# Reading an antibody interface on a HutD family protein

A proline sits where a strand gives way to a short loop in the HutD family protein of *Sinirhodobacter populi*, and both chains of a designed antibody Fv close around it. What each edit does to this complex is inferred from how a model rates the predicted interface, so structures and outcomes alike are computed, not measured.

Target sequence: MRILPAADYRAMPWKNGGGVTREILALPTPGDWDIRLSMATVATDGPFSVFPGIDRTLTVLAGDPMELTVAGAPAVRLAPGQPFAFPGDVETGSRLTGGTVTDFNVMTRRGRIRHSVTARGPGEPLRHAGFAAALVLRPVEGTGGPGLFDLILPEAGETLTVPVPVLWVVCESVAAPSR

Starting design: VH: QVQLQQSGAELVKPGASVKLSCKASGYTFTSKYMYWVKQRPGQGLEWIGEIDPDDGSTNFNEKFKSKATLTVDKSSSTAYMQLSSLTSEDSAVYYCTRFVGGGYWGQGTLVTVSA VL: DIQMTQSPASLSVSVGETVTITCRASENVSHFLAWYQQKQGKSPQLLVYANFFLGDGVPSRFSGSGSGTQYSLKINSLQSEDFGSYYCQHSFNDPYTFGGGTKLEIK

Modelled complex:
């Protein structure tokens, strides 16, 4: 397995000063991607950026619940640990119910890549056939163990087990061509 | 349809500079980085660098940092690469490209440095 | 800089065969890996990006595999249009280096 330390994520302060995005990875590159994993620290209410052709799943990691409004639908109250999928290219805004919120985002290019984000318990065996990643939700005790919000990338064919809770991300091709 | 249309072949003398262009169409030019690649006969492919067309920021392979300058013109959706202090080592085909699933490459611009 | 080593350098095969080309990175590139085909006199064309995903219009007989420092491109049931040169490239960090290439020739 490979560990991407949370301390190494690329910090991108928002132009409006209302938060910071920390880019975890973008495949194939930060400048041109079909898969992007990021964390954000959200300090103010406001609109989300629109990402044309992107499907997005947001999970609150820390803070009070966030109220999310997607395309004029009734607000959804998102408690920590609750992945919520929505289109990344529609008008979306958040309202904080308390102080600063930290959230985790998985974005993939609609029509090419689909993703899932699921909460998984300690020691649960994690299997994958394509791209997969585990976001660590509690520090693993011991020398060299993953810290809080580190990302684990499993090796090919690995059945991953992590002794703490994780968010499990899987990305797969949309509608593989017929044989 | 995404297209990257590059400028025509260049024949230049050693020590001169040349400016190559790459006109993009079929997508929002400022939403994606532009990447540049060098190919010499028998030498394979080398990544030169990248530019964010939104703010003009660049990142280079250190080998090319003093050789290449990358710029954009947003109004014409055109990326440029200037090569300076040309030597025979700079004779190559140069490509502009995008990395995502479409895999779009310009047709290449041949630069020949000859005395 | 991460060095990319391709093997074999060249290969002669018949239509209908299955071909595997390998690429070894000097460091773990964590699936930040692409494969390109270049036919003589043409620009490279993307086959596979992020190790797992086919470029637009690429037939399903192409697939990427591997992880860490060892990656492979597999071509099932080789077609006559598949001859040319093949390159790997990592995009884990700059510079985004390419492998030395594999020339695929049809018998």
């Amino acid at each position: 397995m490979r560990i991407l330390p949370a301390a190494d994520y690329r910090a991108m302060p928002w132009k409006n000063g209302g938060g910071v995005t920390r880019e975890i990875l973008a495949l194939p590159t930060p400048g041109d991607w079909d898969i992007r994993l990021s964390m954000a620290t959200v300090a103010t209410d406001g609109p989300f950026s629109v990402f044309p052709g992107i499907d997005r799943t947001l999970t609150v990691l820390a803070g009070d619940p966030m109220e999310l409004t997607v395309a004029g639908a009734p607000a959804v109250r998102l408690a920590p640990g609750q992945p919520f999928a929505f289109p990344g290219d529609v008008e979306t805004g958040s309202r904080l119910t308390g102080g600063t919120v930290t959230d985790f985002n998985v974005m993939t290019r609609r029509g090419r890549i689909r993703h899932s984000v699921t909460a998984r318990g300690p020691g649960e065996p994690l299997r994958h056939a394509g791209f997969a990643a585990a976001l660590v939700l509690r520090p693993v005790e011991g020398t060299g163990g993953p810290g809080l919000f580190d990302l684990i990338l499993p090796e090919a064919g690995e059945t991953l087990t992590v002794p703490v809770p994780v968010l499990w991300v899987v990305c797969e091709s949309v509608a593989a061509p017929s044989r | 349809q995404v297209q990257l249309q590059q400028s025509g072949a260049e024949l230049v003398k050693p020590g001169a500079s040349v400016k190559l262009s790459c006109k993009a169409s079929g997508y929002t030019f400022t939403s994606k980085y532009m990447y540049w690649v060098k190919q010499r006969p028998g030498q394979g492919l080398e990544w030169i660098g990248e530019i964010d067309p939104d703010d003009g920021s660049t990142n280079f392979n250190e080998k090319f940092k003093s050789k290449a300058t990358l710029t954009v013109d947003k109004s014409s959706s055109t990326a440029y690469m200037q090569l300076s202090s040309l030597t025979s080592e700079d004779s190559a085909v140069y490509y502009c490209t995008r990395f995502v699933g479409g895999g779009y490459w310009g047709q290449g611009t041949l630069v020949t440095v000859s005395a | 800089d991460i060095q990319m080593t391709q093997s074999p350098a060249s290969l002669s095969v018949s239509v209908g065969e299955t071909v595997t080309i390998t690429c070894r990175a000097s460091e773990n590139v964590s699936h930040f890996l692409a494969w390109y085909q270049q036919k003589q006199g043409k620009s490279p064309q993307l086959l596979v990006y992020a190790n797992f995903f086919l470029g637009d219009g690429v037939p399903s007989r192409f697939s990427g595999s591997g992880s860490g420092t060892q990656y492979s491109l597999k071509i099932n049931s080789l077609q006559s249009e598949d001859f040319g040169s093949y390159y790997c490239q990592h995009s884990f960090n700059d510079p985004y280096t390419f492998g030395g290439g594999t020339k695929l020739e049809i018998k």

Numbering runs sequentially along each chain rather than following an antibody scheme. Binder residues are marked VH or VL, and unmarked residues belong to the target.

The proline is Pro28. In the starting design, VH Val100 and VL Phe32 pack against it, VL CDR2 covers a largely nonpolar patch around Ile113 and Phe131, and VL Asp56 pairs with Arg112.

## Mutant 1: VL 31, 32 and 96

The edits are VL histidine 31 to tyrosine, VL phenylalanine 32 to tyrosine and VL tyrosine 96 to arginine. The histidine grazes Leu27 and Pro154, the phenylalanine packs on Leu27 and Pro28, and the original tyrosine rests on Thr29.

With these edits, the predicted hold of the binder on the target tightens, and this becomes the best design so far. VL Tyr31 lies against Leu27, Phe131 and Leu153 and hydrogen-bonds to the Pro154 backbone. VL Tyr32 spreads along Leu25 to Thr29 and bonds to the Ala26 backbone, while VL Arg96 bonds to Thr29. VH Lys32 also gains a salt bridge with Asp34. Tyrosine plausibly suits a surface that mixes nonpolar side chains with exposed backbone, but this mutant cannot apportion the credit.

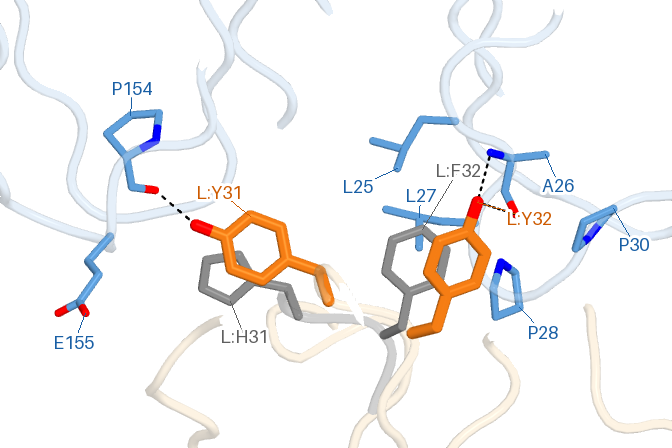
VL histidine 31 and phenylalanine 32 each change to tyrosine near Leu27, Pro28 and Pro154, with old side chains gray, new ones orange and target residues blue. Throughout, dashed lines are the polar contacts of just the one model drawn; a bond that most other predictions lack is treated as absent in the text.

## Mutant 2: VL 32

The edit is VL tyrosine 32 to phenylalanine, removing the hydroxyl from a residue that covers Leu25 to Thr29 and bonds to the Ala26 backbone.

With this edit, the modelled complex seems much more loosely bound, so the tyrosine stays. The pose shifts, the phenylalanine reaches only Leu25 and Leu27, and VH Lys32 loses its salt bridge with Asp34. Since nothing else is edited, the hydroxyl appears to anchor the ring, and perhaps the whole Fv.

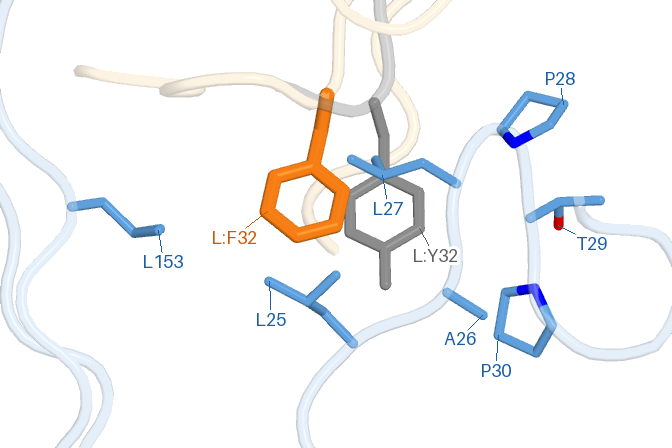
VL tyrosine 32 to phenylalanine, beside the target stretch from Leu25 to Pro30.

## Mutant 3: VH 102, VL 56 and 91

The edits are VH glycine 102 to serine, VL aspartate 56 to asparagine and VL serine 91 to alanine. The glycine skims Arg112. The aspartate forms a salt bridge with Arg112 and contacts Pro177 and Arg179, and the original serine bonds to the Pro28 backbone.

Together they seem to diminish predicted affinity sharply, and are dropped. The model cannot place the binder with confidence. Losing a charge or a hydroxyl could be responsible, as could stiffening a glycine-rich loop.

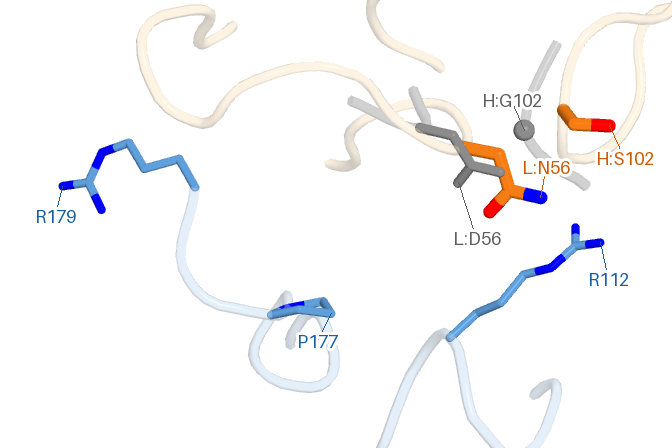
VL aspartate 56 to asparagine and VH glycine 102 to serine, with Arg112, Pro177 and Arg179.

## Mutant 4: VL 53

The edit is VL phenylalanine 53 to glutamine. The ring packs on Ile35, Ile113, Cys171 and Glu172.

Benchmarked against the best design so far, the mutant ranks far lower for predicted binding and is set aside. No reliable pose emerges. A flexible, polar amide is probably a poor substitute for a broad ring on this mostly hydrophobic patch.

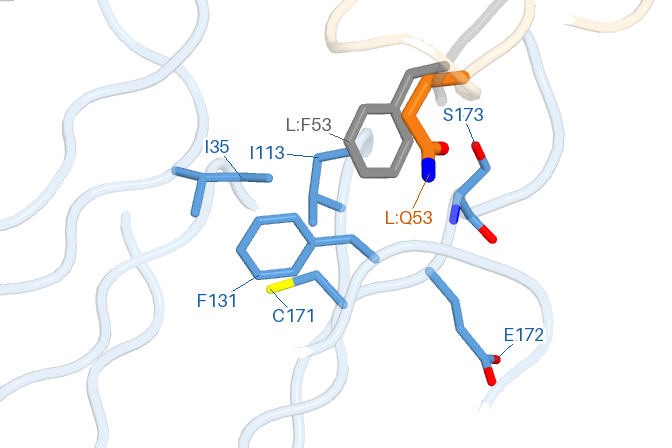
VL phenylalanine 53 to glutamine, laid onto the earlier pose near Ile35, Ile113 and Cys171.

## Mutant 5: VL 53

The edit is VL phenylalanine 53 to isoleucine, again replacing the ring that spans Ile35, Ile113, Cys171 and Glu172.

For this mutant, computed affinity declines, and phenylalanine is retained. The pose moves, and the isoleucine keeps only Ile113. The penalty is milder than with glutamine, suggesting that nonpolar character helps but that the patch also needs the ring's reach and flat shape.

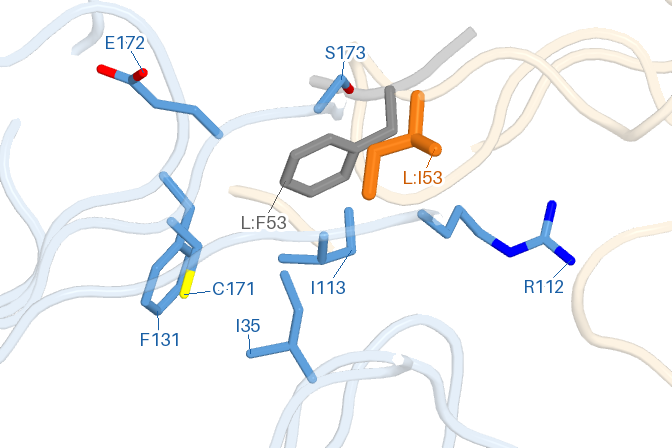
VL phenylalanine 53 to isoleucine, with Ile35, Ile113, Cys171 and Glu172.

## Mutant 6: VL 32, 52 and 91

The edits are VL tyrosine 32 to phenylalanine, VL phenylalanine 52 to serine and VL serine 91 to aspartate. The original residues respectively cover Leu25 to Thr29, pack on Gly130 and Phe131, and bond to the Pro28 backbone.

Once these edits are in the sequence, affinity is expected to be lower, so none is kept. In a shifted pose, VL Phe32 packs only on Leu27, VL Ser52 hardly reaches Gly130, and VL Asp91 merely brushes Pro28 and Thr29. A carboxylate normally cannot donate a hydrogen bond to a backbone carbonyl as serine can. The contacts do not explain why the loss is smaller than in mutant 2.

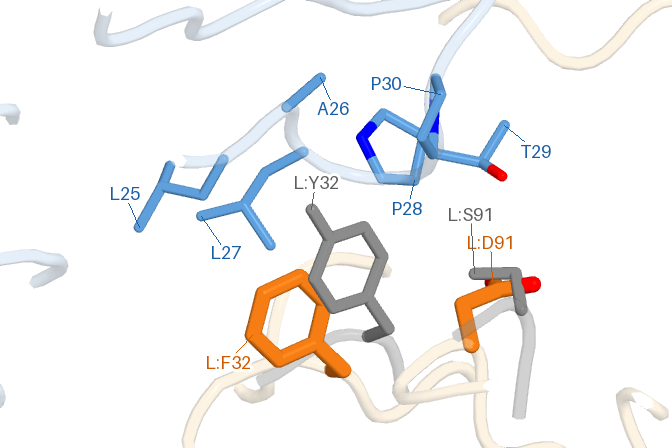
VL tyrosine 32 to phenylalanine and VL serine 91 to aspartate, along Leu25 to Pro30.

## Mutant 7: VL 49, 53 and 56

The edits are VL tyrosine 49 to arginine, VL phenylalanine 53 to tyrosine and VL aspartate 56 to tryptophan. The original tyrosine, a framework residue, packs on Pro28 and bonds to Asp34. The phenylalanine covers the Ile113 patch, and the aspartate pairs with Arg112.

With these edits, the predicted hold on the target loosens greatly, and they are discarded. No dependable pose is found. Trading an acid for a bulky ring while adding a positive charge may be costly on a site bearing Arg112 and Arg179. Tyrosine at VL 53 cannot be judged separately.

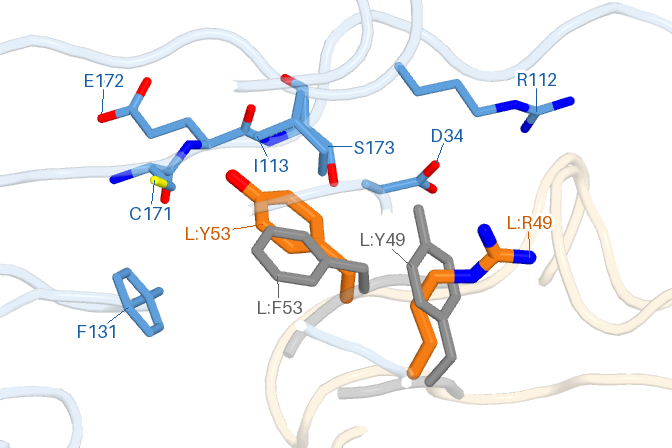
VL phenylalanine 53 to tyrosine and VL tyrosine 49 to arginine, laid onto the earlier pose near Asp34, Arg112 and Ile113.

## Mutant 8: VH 99, VL 32 and 96

The edits are VH phenylalanine 99 to serine, VL tyrosine 32 to phenylalanine and VL arginine 96 to lysine. The original phenylalanine packs on Pro28, the tyrosine bonds to the Ala26 backbone, and the arginine bonds to Thr29.

With these edits, the modelled complex seems far more loosely bound, and the best design so far stands. The binder's position becomes uncertain. The VL 32 edit is damaging alone in mutant 2, so little can be concluded about its companions.

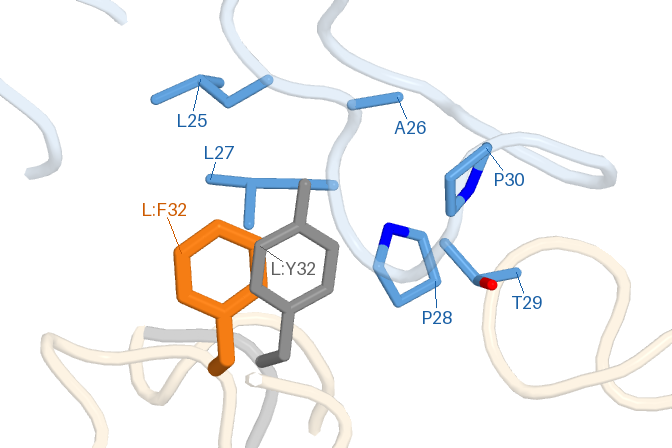
VL tyrosine 32 to phenylalanine, with Ala26, Leu27, Pro28 and Thr29.

## Mutant 9: VL 52, 53 and 56

The edits are VL phenylalanine 52 to leucine, VL phenylalanine 53 to leucine and VL aspartate 56 to threonine. The first ring lies on Gly130 and Phe131, the second on the Ile113 patch, and the aspartate pairs with Arg112.

The combination seems to diminish computed affinity severely and is not carried forward. The model settles on no convincing pose. Leucine stays hydrophobic but offers less flat surface, and threonine cannot form the salt bridge, so either kind of loss may contribute.

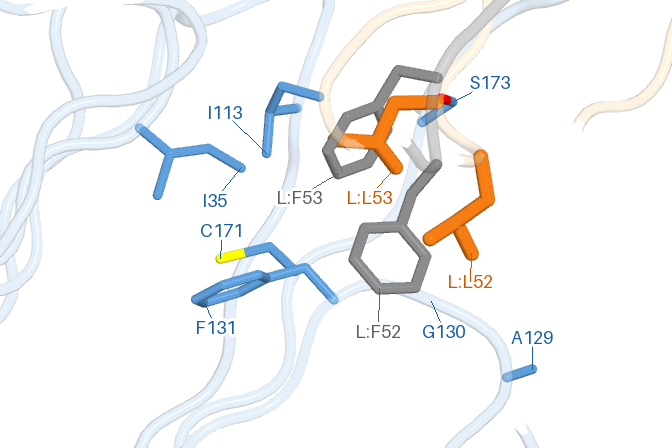
VL phenylalanines 52 and 53 each change to leucine, near Ile113, Gly130 and Phe131.

## Mutant 10: VH 33 and 35, VL 53

The edits are VH tyrosine 33 to lysine, VH tyrosine 35 to histidine and VL phenylalanine 53 to valine. VH Tyr33 packs on and bonds to Gly31 and Asp32, VH Tyr35 bonds to Asp32, and VL Phe53 covers the Ile113 patch.

Compared with the best design so far, this mutant ranks much lower for predicted binding and is rejected. The pose shifts, leaving VH Lys33 only brushing Pro30 and Asp32, and VH His35 without a lasting contact. VL Val53, like isoleucine earlier, keeps only Ile113. Both chains lose contacts, which probably compounds the damage.

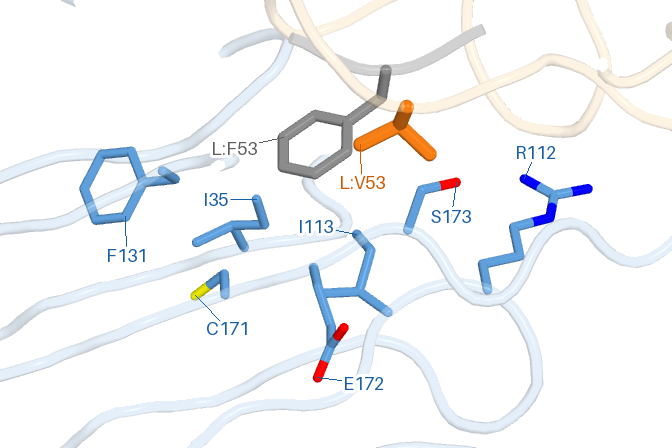
VL phenylalanine 53 to valine, with Ile35, Ile113 and Cys171.

## Mutant 11: VL 92

The edit is VL phenylalanine 92 to leucine. This CDR3 ring packs on Arg2 in the starting design but has no consistent target contact in the best design so far.

For this mutant, predicted affinity improves, making it the best design so far. The leucine itself only grazes Pro30. Elsewhere, the backbones of VH Gly102 and VH Gly103 bond to Arg179 and VL Tyr32 extends onto Pro30, while VL Tyr49 loses its bond to Asp34. The leucine's own contacts do not explain the gain, though trimming an idle ring may let its neighbours settle.

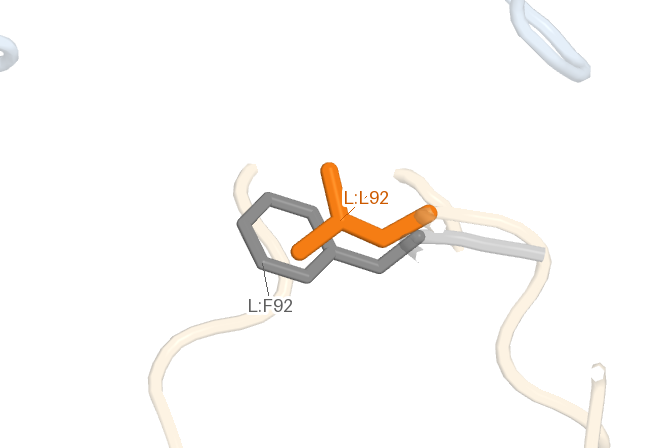
VL phenylalanine 92 to leucine, with no target residue close enough to be drawn.

## Mutant 12: VH 33, VL 30 and 52

The edits are VH tyrosine 33 to lysine, VL serine 30 to valine and VL phenylalanine 52 to valine. The tyrosine holds Gly31 and Asp32, the serine bonds to Arg2, and the phenylalanine packs on Gly130, Phe131 and Ala156.

Once these edits are made, affinity is expected to be much lower, and they are abandoned. VH Lys33 finds no stable partner, VL Val30 trades the Arg2 bond for packing on Leu4, and VL Val52 retains only Gly130. The new nonpolar contact apparently cannot offset the combined losses.

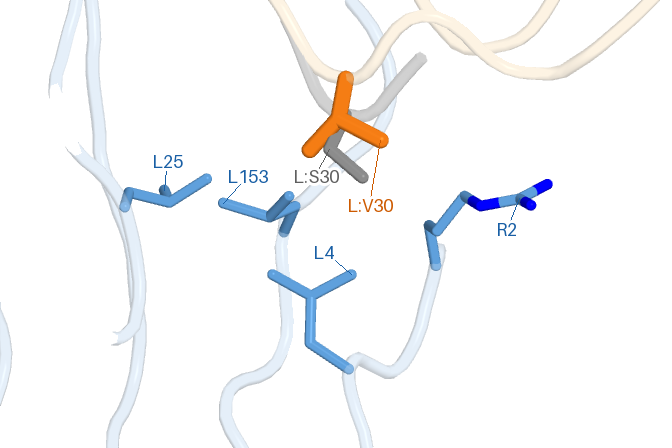
VL serine 30 to valine, with Arg2, Leu4, Leu25 and Leu153.

## Mutant 13: VL 31

The edit is VL tyrosine 31 to asparagine. The tyrosine packs on Leu27, Phe131 and Leu153 and bonds to the backbone of Leu153 and Pro154.

With this edit, the modelled hold on the target loosens drastically, so the tyrosine remains. The pose moves, and the asparagine scarcely reaches Leu27. Its amide can form hydrogen bonds but is probably too short to fill this hollow and reach the backbone. The weakly contacting histidine of the starting design fits the same reading.

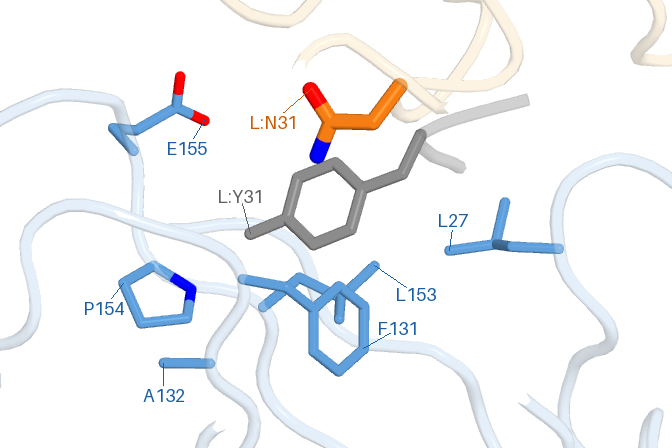
VL tyrosine 31 to asparagine, among Leu27, Phe131, Leu153 and Pro154.

## Mutant 14: VL 52, 53 and 56

The edits are VL phenylalanine 52 to threonine, VL phenylalanine 53 to glycine and VL aspartate 56 to asparagine. The rings cover the surface around Gly130, Phe131 and Ile113, while the aspartate engages Arg112, Pro177 and Arg179.

With these edits, the predicted complex seems much more loosely bound, and they are not adopted. No trustworthy pose remains, probably because VL CDR2 gives up its nonpolar packing and its salt bridge together.

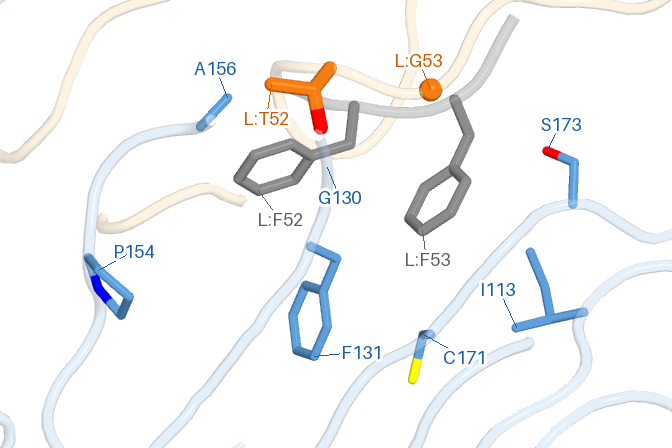
VL phenylalanine 52 to threonine and VL phenylalanine 53 to glycine, laid onto the earlier pose near Ile113, Gly130 and Phe131.

## What the predictions favor

The best design overall is mutant 11, which carries VL Tyr31, VL Tyr32, VL Leu92 and VL Arg96. Its interface is confidently modelled, and its predicted binding ranks far above that of the starting design.

Final design: VH: QVQLQQSGAELVKPGASVKLSCKASGYTFTSKYMYWVKQRPGQGLEWIGEIDPDDGSTNFNEKFKSKATLTVDKSSSTAYMQLSSLTSEDSAVYYCTRFVGGGYWGQGTLVTVSA VL: DIQMTQSPASLSVSVGETVTITCRASENVSYYLAWYQQKQGKSPQLLVYANFFLGDGVPSRFSGSGSGTQYSLKINSLQSEDFGSYYCQHSLNDPRTFGGGTKLEIK

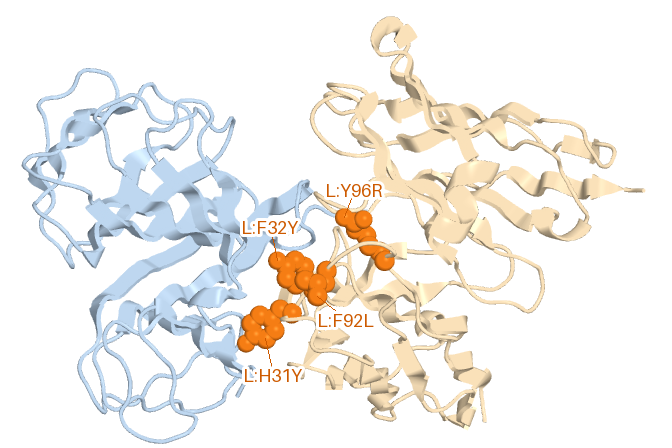
The final complex, with the target pale blue, the binder pale orange and side chains that differ from the start as orange spheres.

The predictions favor aromatic side chains matched to their surroundings, with single edits supporting three positions. Tyrosine suits VL 31, between Leu27, Phe131 and Leu153, and VL 32, along Leu25 to Pro30, because each can pack while bonding to target backbone. Phenylalanine suits VL 53 on the patch of Ile35, Ile113 and Cys171. At the peripheral VL 92, the smaller leucine is preferred.

The evidence is weaker for residues changed only in groups. It is consistent with keeping VL Phe52 on Phe131, VH Tyr33 and VH Tyr35 beside Asp32, an acid at VL 56 facing Arg112, and hydrogen-bonding side chains at VL 91 and VL 96 for Pro28 and Thr29. The clearest things to avoid are removing the hydroxyl at VL 32, putting a short polar residue at VL 31, and replacing the ring at VL 53 with a polar or smaller aliphatic side chain.